# Side-chain changes in an antibody against a VRR-NUC domain protein

The target is a VRR-NUC domain-containing protein. The site considered here lies in the C-terminal half of the sequence, where helices, a short strand and neighboring loops form a surface of charged, polar and hydrophobic residues.

Target sequence: MREAVVENKLRNATKQRGGIALKFTSPGLAGVPDRLIILPGEKYAFVEVKRPGGKTRPIQKIRHQQLRNLGCKVYILDHPDNITDILNEIQAV

The binder is an antibody Fv with these starting sequences: VH: EVQLVQSGAEVKKPGESLKISCKGSGYGSTLSQVGWVRQMPGKGLEWMGLIDTSEGKTEYSPSFQGQVTISADKSITTAYLQWSSLKASDTAMYYCARRSLTIERVFASWGQGTLVTVSS VL: DIVMTQTPLSSPVTLGQPASISCRSSQSLLDSDGADYLSWLQQRPGQPPRLLIYEVAWRASGVPDRFSGSGAGTDFTLKISRVEAEDVGVYYCMQSDNGRYTFGGGTKVEIK

Predicted structure:
Amino acid sequence: MREAVVENKLRNATKQRGGIALKFTSPGLAGVPDRLIILPGEKYAFVEVKRPGGKTRPIQKIRHQQLRNLGCKVYILDHPDNITDILNEIQAV
Amino acid sequence: EVQLVQSGAEVKKPGESLKISCKGSGYGSTLSQVGWVRQMPGKGLEWMGLIDTSEGKTEYSPSFQGQVTISADKSITTAYLQWSSLKASDTAMYYCARRSLTIERVFASWGQGTLVTVSS
Amino acid sequence: DIVMTQTPLSSPVTLGQPASISCRSSQSLLDSDGADYLSWLQQRPGQPPRLLIYEVAWRASGVPDRFSGSGAGTDFTLKISRVEAEDVGVYYCMQSDNGRYTFGGGTKVEIK
Repeated sequence: MREAVVENKLRNATKQRGGIALKFTSPGLAGVPDRLIILPGEKYAFVEVKRPGGKTRPIQKIRHQQLRNLGCKVYILDHPDNITDILNEIQAV
Repeated sequence: EVQLVQSGAEVKKPGESLKISCKGSGYGSTLSQVGWVRQMPGKGLEWMGLIDTSEGKTEYSPSFQGQVTISADKSITTAYLQWSSLKASDTAMYYCARRSLTIERVFASWGQGTLVTVSS
Repeated sequence: DIVMTQTPLSSPVTLGQPASISCRSSQSLLDSDGADYLSWLQQRPGQPPRLLIYEVAWRASGVPDRFSGSGAGTDFTLKISRVEAEDVGVYYCMQSDNGRYTFGGGTKVEIK
């Protein structure tokens, strides 16, 4: 299963919940997660999308930890079966 | 966060079959990958194997290959560990664990354990 | 398979004093992505295991900062800076290199 398929499913599932899966980029700061998910009620998280069995690159690991240290949630989505759990966690208090 | 609830303690005789369960509960829970761990009385933790519930693929530790069967039913968010013929040496605590959604290659949600006692 | 060796087997410690637990792997845990996939678990008496540390040095959510991990390659250490009564239990290192998972033999931390 290709990464793009997983990413499209994430985007569609997010939209079905009234949210948006923004493509996230930061020129000048490498390794940021692929998506910023925003759901109703100011619920948000970052999501790194991978094909099944895909690896997080070293610079991505650094960025993920920086974001977690600031209190943000960073998920690794490597299979569409996890999309529902991820979105539910983002929406939970 | 997914909570894992395991089936209750079992008292069995050698030669009997057994299937114990690990059910995910909580917000829209899926099992993703579920691992099984054995802890014999007074001993350490032993990795038994896992199942990727999306495709039903299993991987076993060499020590457990052919000794147990790991399976899952996605429709009820339940993973299973089963024996066709129990031995006294199967007496142990058995834990299930679910792969983290945020941390690579770790199992962060653990079931409460199922005690299996096999004695004649 | 990769063999994980823990020392000591038992670590009796006075409350408020530090504890140090060693874990050695039979081969390097450094993955091709530059990370060592070495975790530490805590098992309190009568409880399931709990993730403490992942990727050598990162604390899991809710883990107090008195727990720290260090090491690389084949040699890894878990330290508790000031042992508290709630830290009594057995600590395990776990490796997940190459998709195979194995545990160290465990180190029992107890109050003397």

Heavy- and light-chain residues carry the prefixes H: and L:, and residues without a prefix belong to the target. Numbering runs sequentially along each chain and follows no antibody scheme. All structures and outcomes described here are predicted by a model, and none has been measured. Each design is made from the best design so far and compared with it.

## 1. H:Arg99Phe

This change replaces a positively charged arginine in CDR-H3 with an aromatic ring. The model cannot place the starting antibody reliably on the target, so the arginine's contacts are unknown. Predicted binding is reduced. The variant's placement is also uncertain, leaving no structural explanation, and the starting design stays.

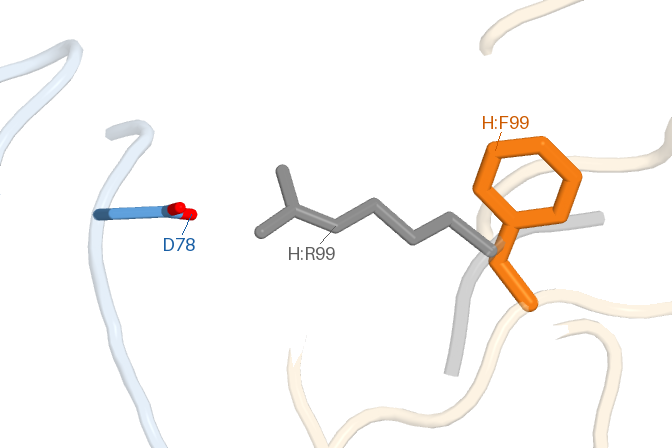
H:Arg99Phe near Asp78, with the old side chain in gray, the new one in orange and the target in blue. These views use one predicted model apiece and draw its polar contacts as dashes; the text goes by what most predictions agree on, which may be fewer bonds.

## 2. H:Ser54Glu and H:Leu101Ala

One change adds a negative charge to CDR-H2, and the other shortens a hydrophobic side chain in CDR-H3. Neither original residue has contacts that can be assigned. Together the changes are predicted to weaken binding, and both are dropped. There is still no dependable picture of the complex, and their effects cannot be separated.

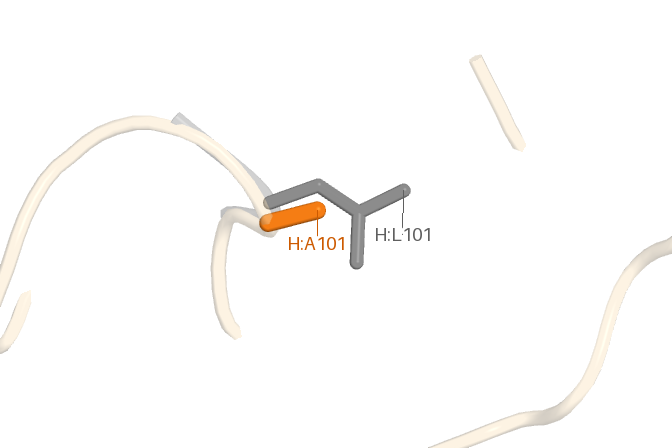
H:Leu101Ala, with the old binder superimposed on the new pose.

## 3. L:Val56Ala

A CDR-L2 valine, whose contacts are likewise unknown, becomes the smaller alanine. This design is expected to be a stronger binder and becomes the best design so far. The alanine makes no consistent contact with the target, so any benefit is probably indirect, perhaps through the way its loop settles.

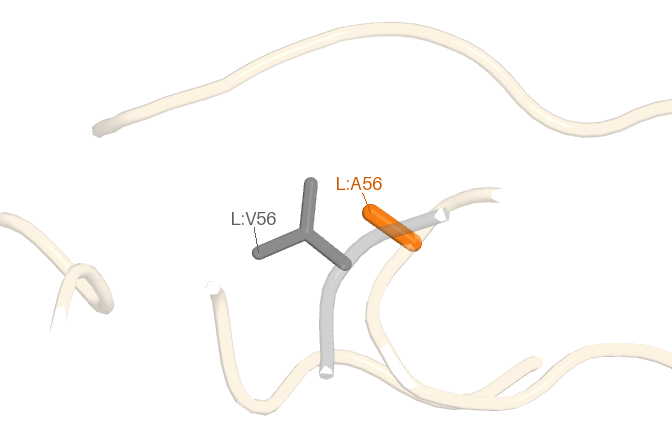
L:Val56Ala, with no target residue close enough to show.

## 4. L:Ala35Trp

In CDR-L1, an alanine that rests against Lys61 gives way to tryptophan. Predicted binding is greatly reduced, and the alanine is kept. The model no longer settles on a reliable arrangement of the complex, which suggests that a space suited to a methyl group cannot hold an indole ring.

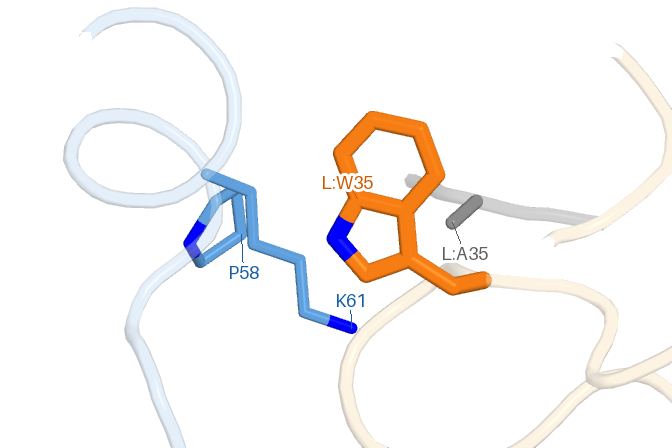
L:Ala35Trp beside Pro58 and Lys61.

## 5. H:Thr102Ser

H:Thr102 in CDR-H3 lies against Val74 and Tyr75 of the target's strand, and its backbone forms a hydrogen bond with Arg68. Changing it to serine is predicted to boost binding substantially, and the change is carried forward.

Serine retains the bond to Arg68 and the contact with Tyr75. Packing against Val74 disappears, as does that between L:Ala35 and Lys61. Because serine is threonine without its branching methyl group, a likely explanation is that the loop sits more comfortably against the strand. Fewer contacts need not mean a poorer fit.

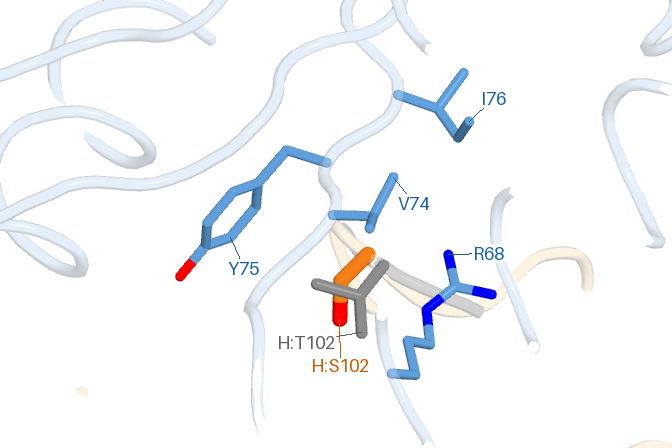
H:Thr102Ser with Arg68, Val74, Tyr75 and Ile76.

## 6. L:Asp33Tyr

Tyrosine replaces a CDR-L1 aspartate that lies against Lys61. By the model, the design is much less likely to bind, so the aspartate stays.

The ring contacts Lys55, Arg57 and Pro58 instead. L:Ser32 loses its hydrogen bond to Lys55, while H:Glu104 gains one to the backbone of Thr56. This part of the target is rich in positive charge, and the new packing probably does not compensate for removing an acid and disturbing the loop.

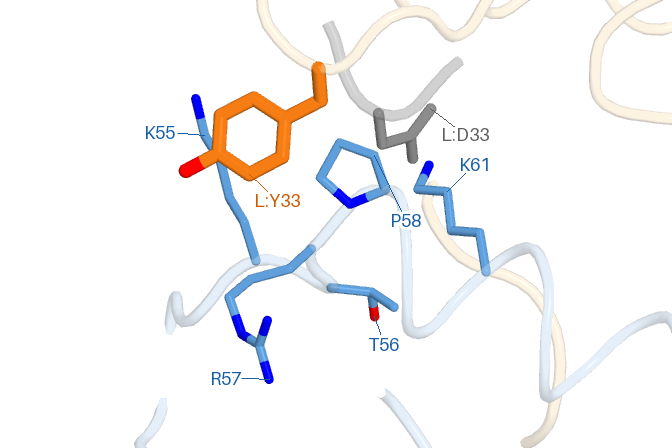
L:Asp33Tyr among Lys55, Thr56, Arg57, Pro58 and Lys61.

## 7. L:Trp58Leu

L:Trp58 in CDR-L2 covers Gln65 and Asn69, one turn apart on a target helix. Substituting leucine is predicted to weaken binding sharply. Leucine reaches only Gln65, suggesting that the broad indole ring is needed to span both positions. The tryptophan is retained.

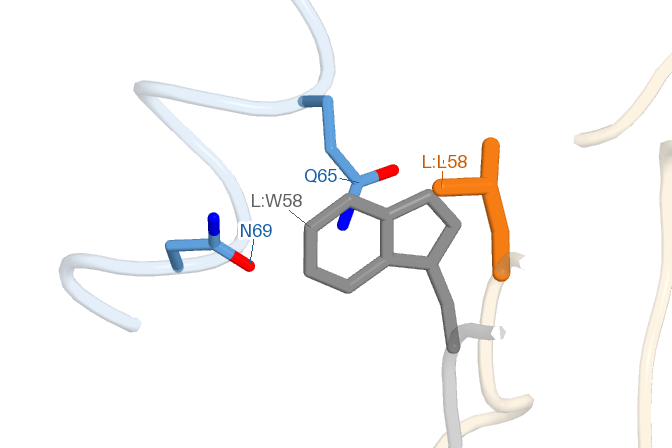
L:Trp58Leu beside Gln65 and Asn69.

## 8. H:Gln33Lys

A CDR-H1 glutamine with no lasting target contact becomes lysine. Predicted binding is improved, making this the best design so far.

The lysine has no lasting contact either, although H:Ser54 now touches Asp81. An added positive charge may suit the acidic region around Asp78, Asp81 and Asp85, since electrostatic attraction acts at a distance. The contacts alone do not establish this.

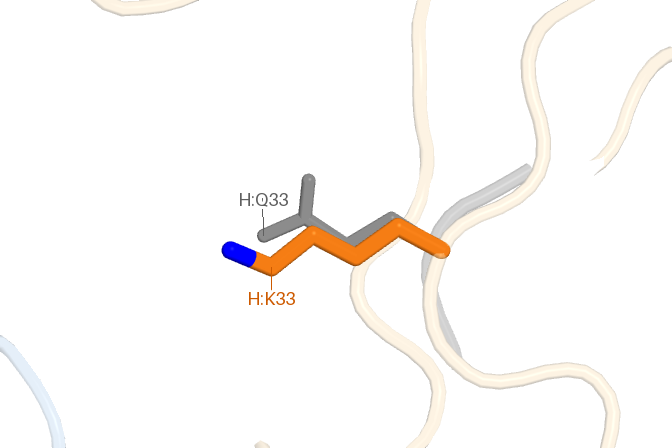
H:Gln33Lys, with no target residue near enough to draw.

## 9. H:Ser29Thr

H:Ser29 in CDR-H1 forms a hydrogen bond with Asp85, and changing it to threonine adds a methyl group beside the hydroxyl. Predicted binding is essentially unchanged. Threonine only grazes Asp85, so this particular hydrogen bond appears dispensable. The serine stays.

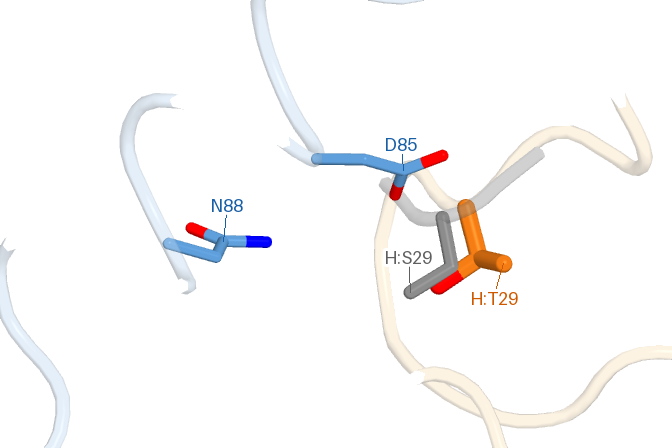
H:Ser29Thr near Asp85 and Asn88.

## 10. L:Tyr37Thr

In CDR-L1, a tyrosine hydrogen-bonded to Lys61 becomes threonine. The result is expected to be a much weaker binder and is set aside.

Threonine has a hydroxyl too, but apparently lacks the reach to engage the target. Elsewhere, H:Ser54 leaves Asp81, H:Ser102 leaves Tyr75, and the salt bridge from L:Asp31 to Lys55 breaks, although H:Glu104 gains a hydrogen bond to the Thr56 backbone. Losses in both chains suggest that the tyrosine helps position the whole Fv.

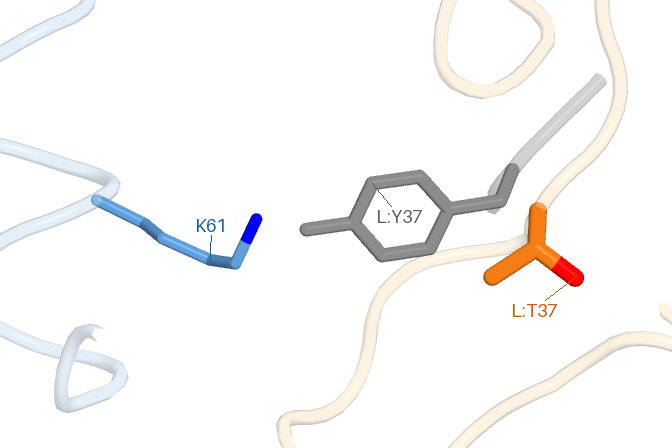
L:Tyr37Thr and Lys61.

## 11. L:Asp33Ser

The CDR-L1 aspartate against Lys61 now becomes serine. This change is predicted to diminish binding and is not kept. Serine still touches Lys61, which points to the missing charge as the cause. Both a small and a large neutral replacement fare worse than aspartate, and bulk may account for tyrosine's greater penalty.

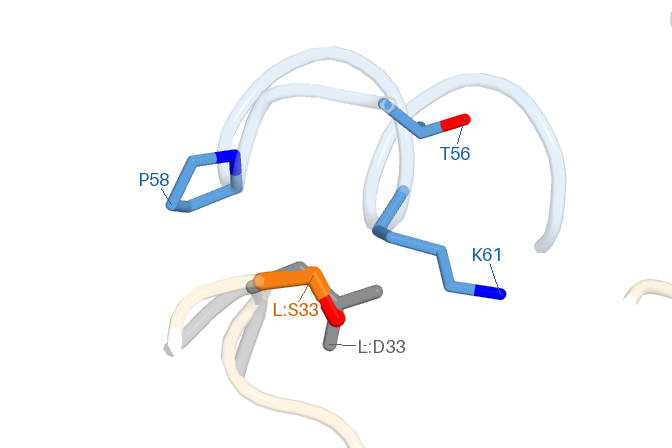
L:Asp33Ser with Thr56, Pro58 and Lys61.

## 12. H:Arg98Thr

H:Arg98, at the base of CDR-H3, forms a salt bridge with Asp85. With threonine in its place, predicted binding is reduced. Threonine makes no persistent target contact, and H:Thr30 loses its packing against Asp81. A new contact between H:Tyr27 and Ala92 seems too little to replace the charge pair, and the arginine remains.

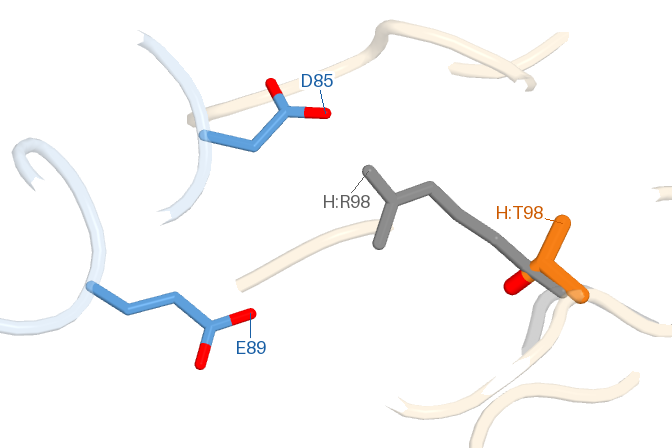
H:Arg98Thr near Asp85 and Glu89.

## 13. H:Ser102Thr and L:Asp33Ser

This design restores threonine in CDR-H3, where serine touches Tyr75 and bonds through its backbone to Arg68. It also replaces the CDR-L1 aspartate beside Lys61 with serine. The pair is predicted to weaken binding greatly, and neither change is kept.

Both positions retain those contacts, and threonine adds Val74. However, packing is lost between H:Ile103 and Arg68, H:Glu104 and Ile76, and L:Tyr54 and Gln65. Designs 5 and 11 each disfavor one of these replacements, so both probably contribute.

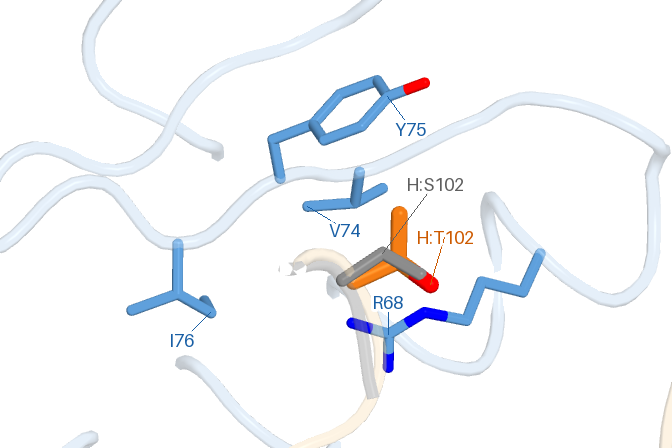
H:Ser102Thr with Arg68, Val74, Tyr75 and Ile76.

## 14. H:Arg105Tyr

Tyrosine replaces a CDR-H3 arginine that sits close to Lys55, another positive charge. The model rates this design less likely to bind, and the arginine stays.

Tyrosine makes no stable target contact, while H:Lys33 gains a salt bridge with Asp78. Removing a repulsion and adding a charge pair would ordinarily help, so the contacts do not explain this result.

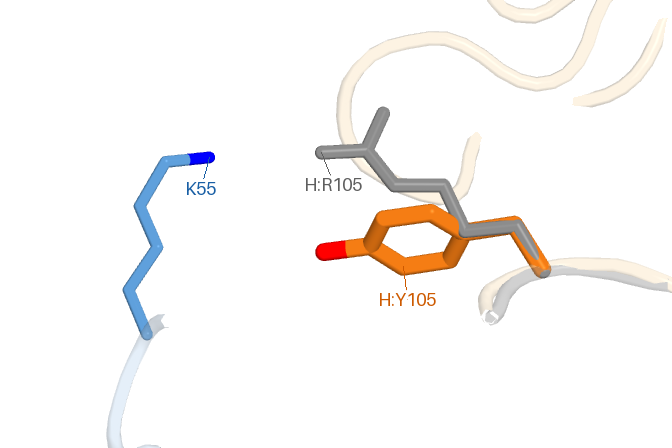
H:Arg105Tyr near Lys55.

## 15. H:Ser32Gly

Changing H:Ser32 to glycine removes the side chain of a CDR-H1 residue hydrogen-bonded to Asn82. Predicted binding stays about the same. Glycine makes only marginal contact with Asn82, so the bond seems to add little, perhaps because water can satisfy the same groups. The serine is kept.

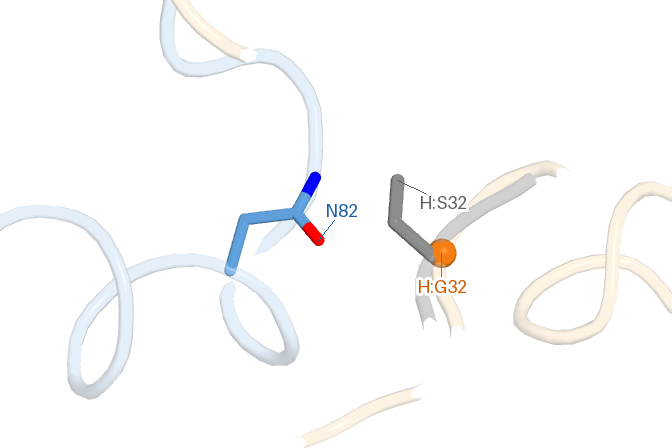
H:Ser32Gly beside Asn82.

## 16. H:Gly28Val and L:Asp97Val

Valine replaces both a CDR-H1 glycine that brushes Thr84 and Asp85 and a CDR-L3 aspartate with no regular target contact. The combination is predicted to strengthen binding and becomes the best design so far.

H:Val28 only skims Asp85, and L:Val97 does not engage the target. H:Tyr27 gains packing against Ala92, but H:Thr30 loses its contact with Asp81 and a hydrogen bond to Asp85, and L:Asp31 loses its salt bridge with Lys55. Valine may restrict the shape of CDR-H1, but the contacts offer no clear explanation, and neither change can be credited alone.

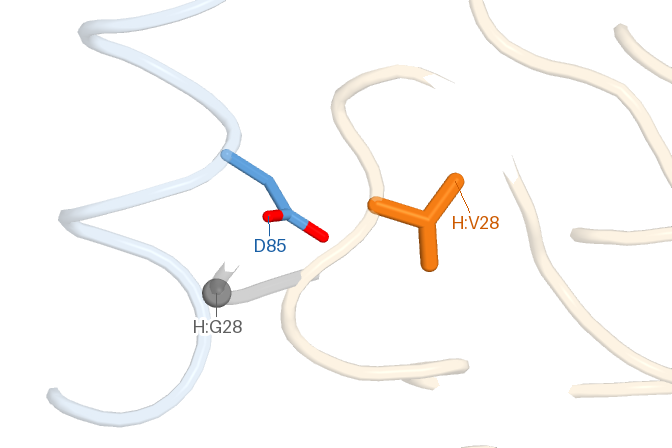
H:Gly28Val near Asp85, with the old binder superimposed on the new pose.

## 17. H:Ser102Leu

In the best design so far, H:Ser102 touches Tyr75, bonds through its backbone to Arg68, and also forms a hydrogen bond with the backbone of Val74. Leucine at this CDR-H3 position is predicted to diminish binding severely, so serine stays.

Leucine preserves the Arg68 bond and lies against Lys73 and Tyr75, but has no hydroxyl to offer Val74. Taken with the threonine results, this suggests that the position needs a side chain that is both small and polar.

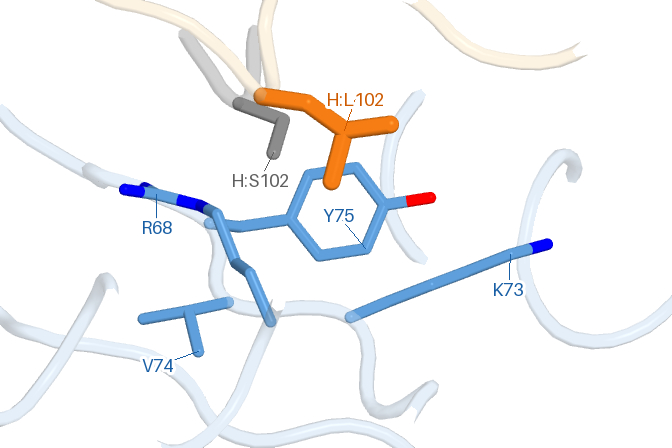
H:Ser102Leu among Arg68, Lys73, Val74 and Tyr75.

## 18. H:Ser54Leu

H:Ser54 in CDR-H2 contacts His79 and Asp81 and forms a hydrogen bond with the latter. Replacing it with leucine leaves predicted binding roughly unchanged. Leucine touches both residues without the hydrogen bond, and its larger surface may offset that loss. The change is not carried forward.

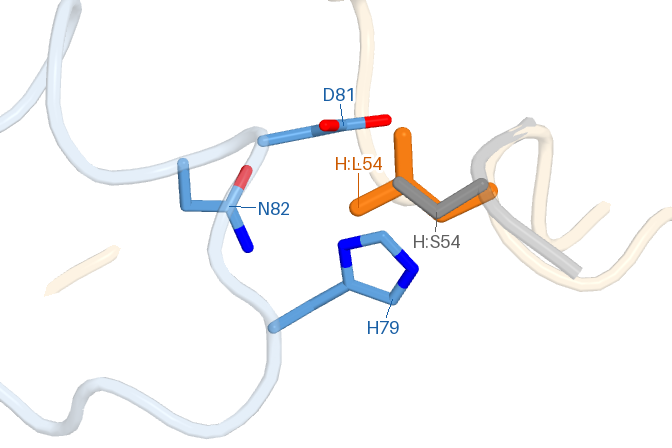
H:Ser54Leu with His79, Asp81 and Asn82.

## The resulting antibody

Design 16 is the best overall. It carries H:Gly28Val, H:Gln33Lys, H:Thr102Ser, L:Val56Ala and L:Asp97Val. It is expected to be a much stronger binder than the starting design, and the model is confident in its interface.

Final sequences: VH: EVQLVQSGAEVKKPGESLKISCKGSGYVSTLSKVGWVRQMPGKGLEWMGLIDTSEGKTEYSPSFQGQVTISADKSITTAYLQWSSLKASDTAMYYCARRSLSIERVFASWGQGTLVTVSS VL: DIVMTQTPLSSPVTLGQPASISCRSSQSLLDSDGADYLSWLQQRPGQPPRLLIYEAAWRASGVPDRFSGSGAGTDFTLKISRVEAEDVGVYYCMQSVNGRYTFGGGTKVEIK

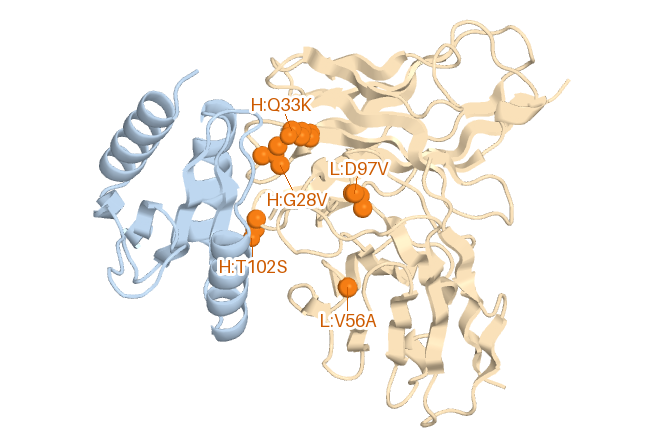
The final complex, with the target in pale blue, the binder in pale orange and side chains that differ from the start as orange spheres.

## What this target wants from a binder

The predictions favor a CDR-H3 that fits closely along the target's strand. H:Leu101 pairs its backbone with that of Ile76 and nestles against Tyr75, Asn82, Asp85 and Ile86. Beside it, H:102 favors serine, whose small side chain can bond to the Val74 backbone.

Around Lys61, the favored arrangement combines the negative charge of L:Asp33, the long hydrogen-bonding side chain of L:Tyr37 and the small L:Ala35. L:Glu55 and H:Glu104 add modelled salt bridges to this lysine, though neither is varied here. Farther along the helix, Gln65 and Asn69 favor the broad ring of L:Trp58. The acidic side of the site favors positive charge, directly through H:Arg98 at Asp85 and perhaps indirectly through H:Lys33. The framework residue H:Lys74 also pairs with Asp81.

The serines at H:29, H:32 and H:54 tolerate the single replacements tried. The predictions argue against bulk at L:35, threonine or leucine at H:102, smaller side chains at L:37 and L:58, and removing the charge at L:33 or H:98. They also disfavor the aromatic replacements tried for H:Arg99 and H:Arg105, for reasons the contacts leave open.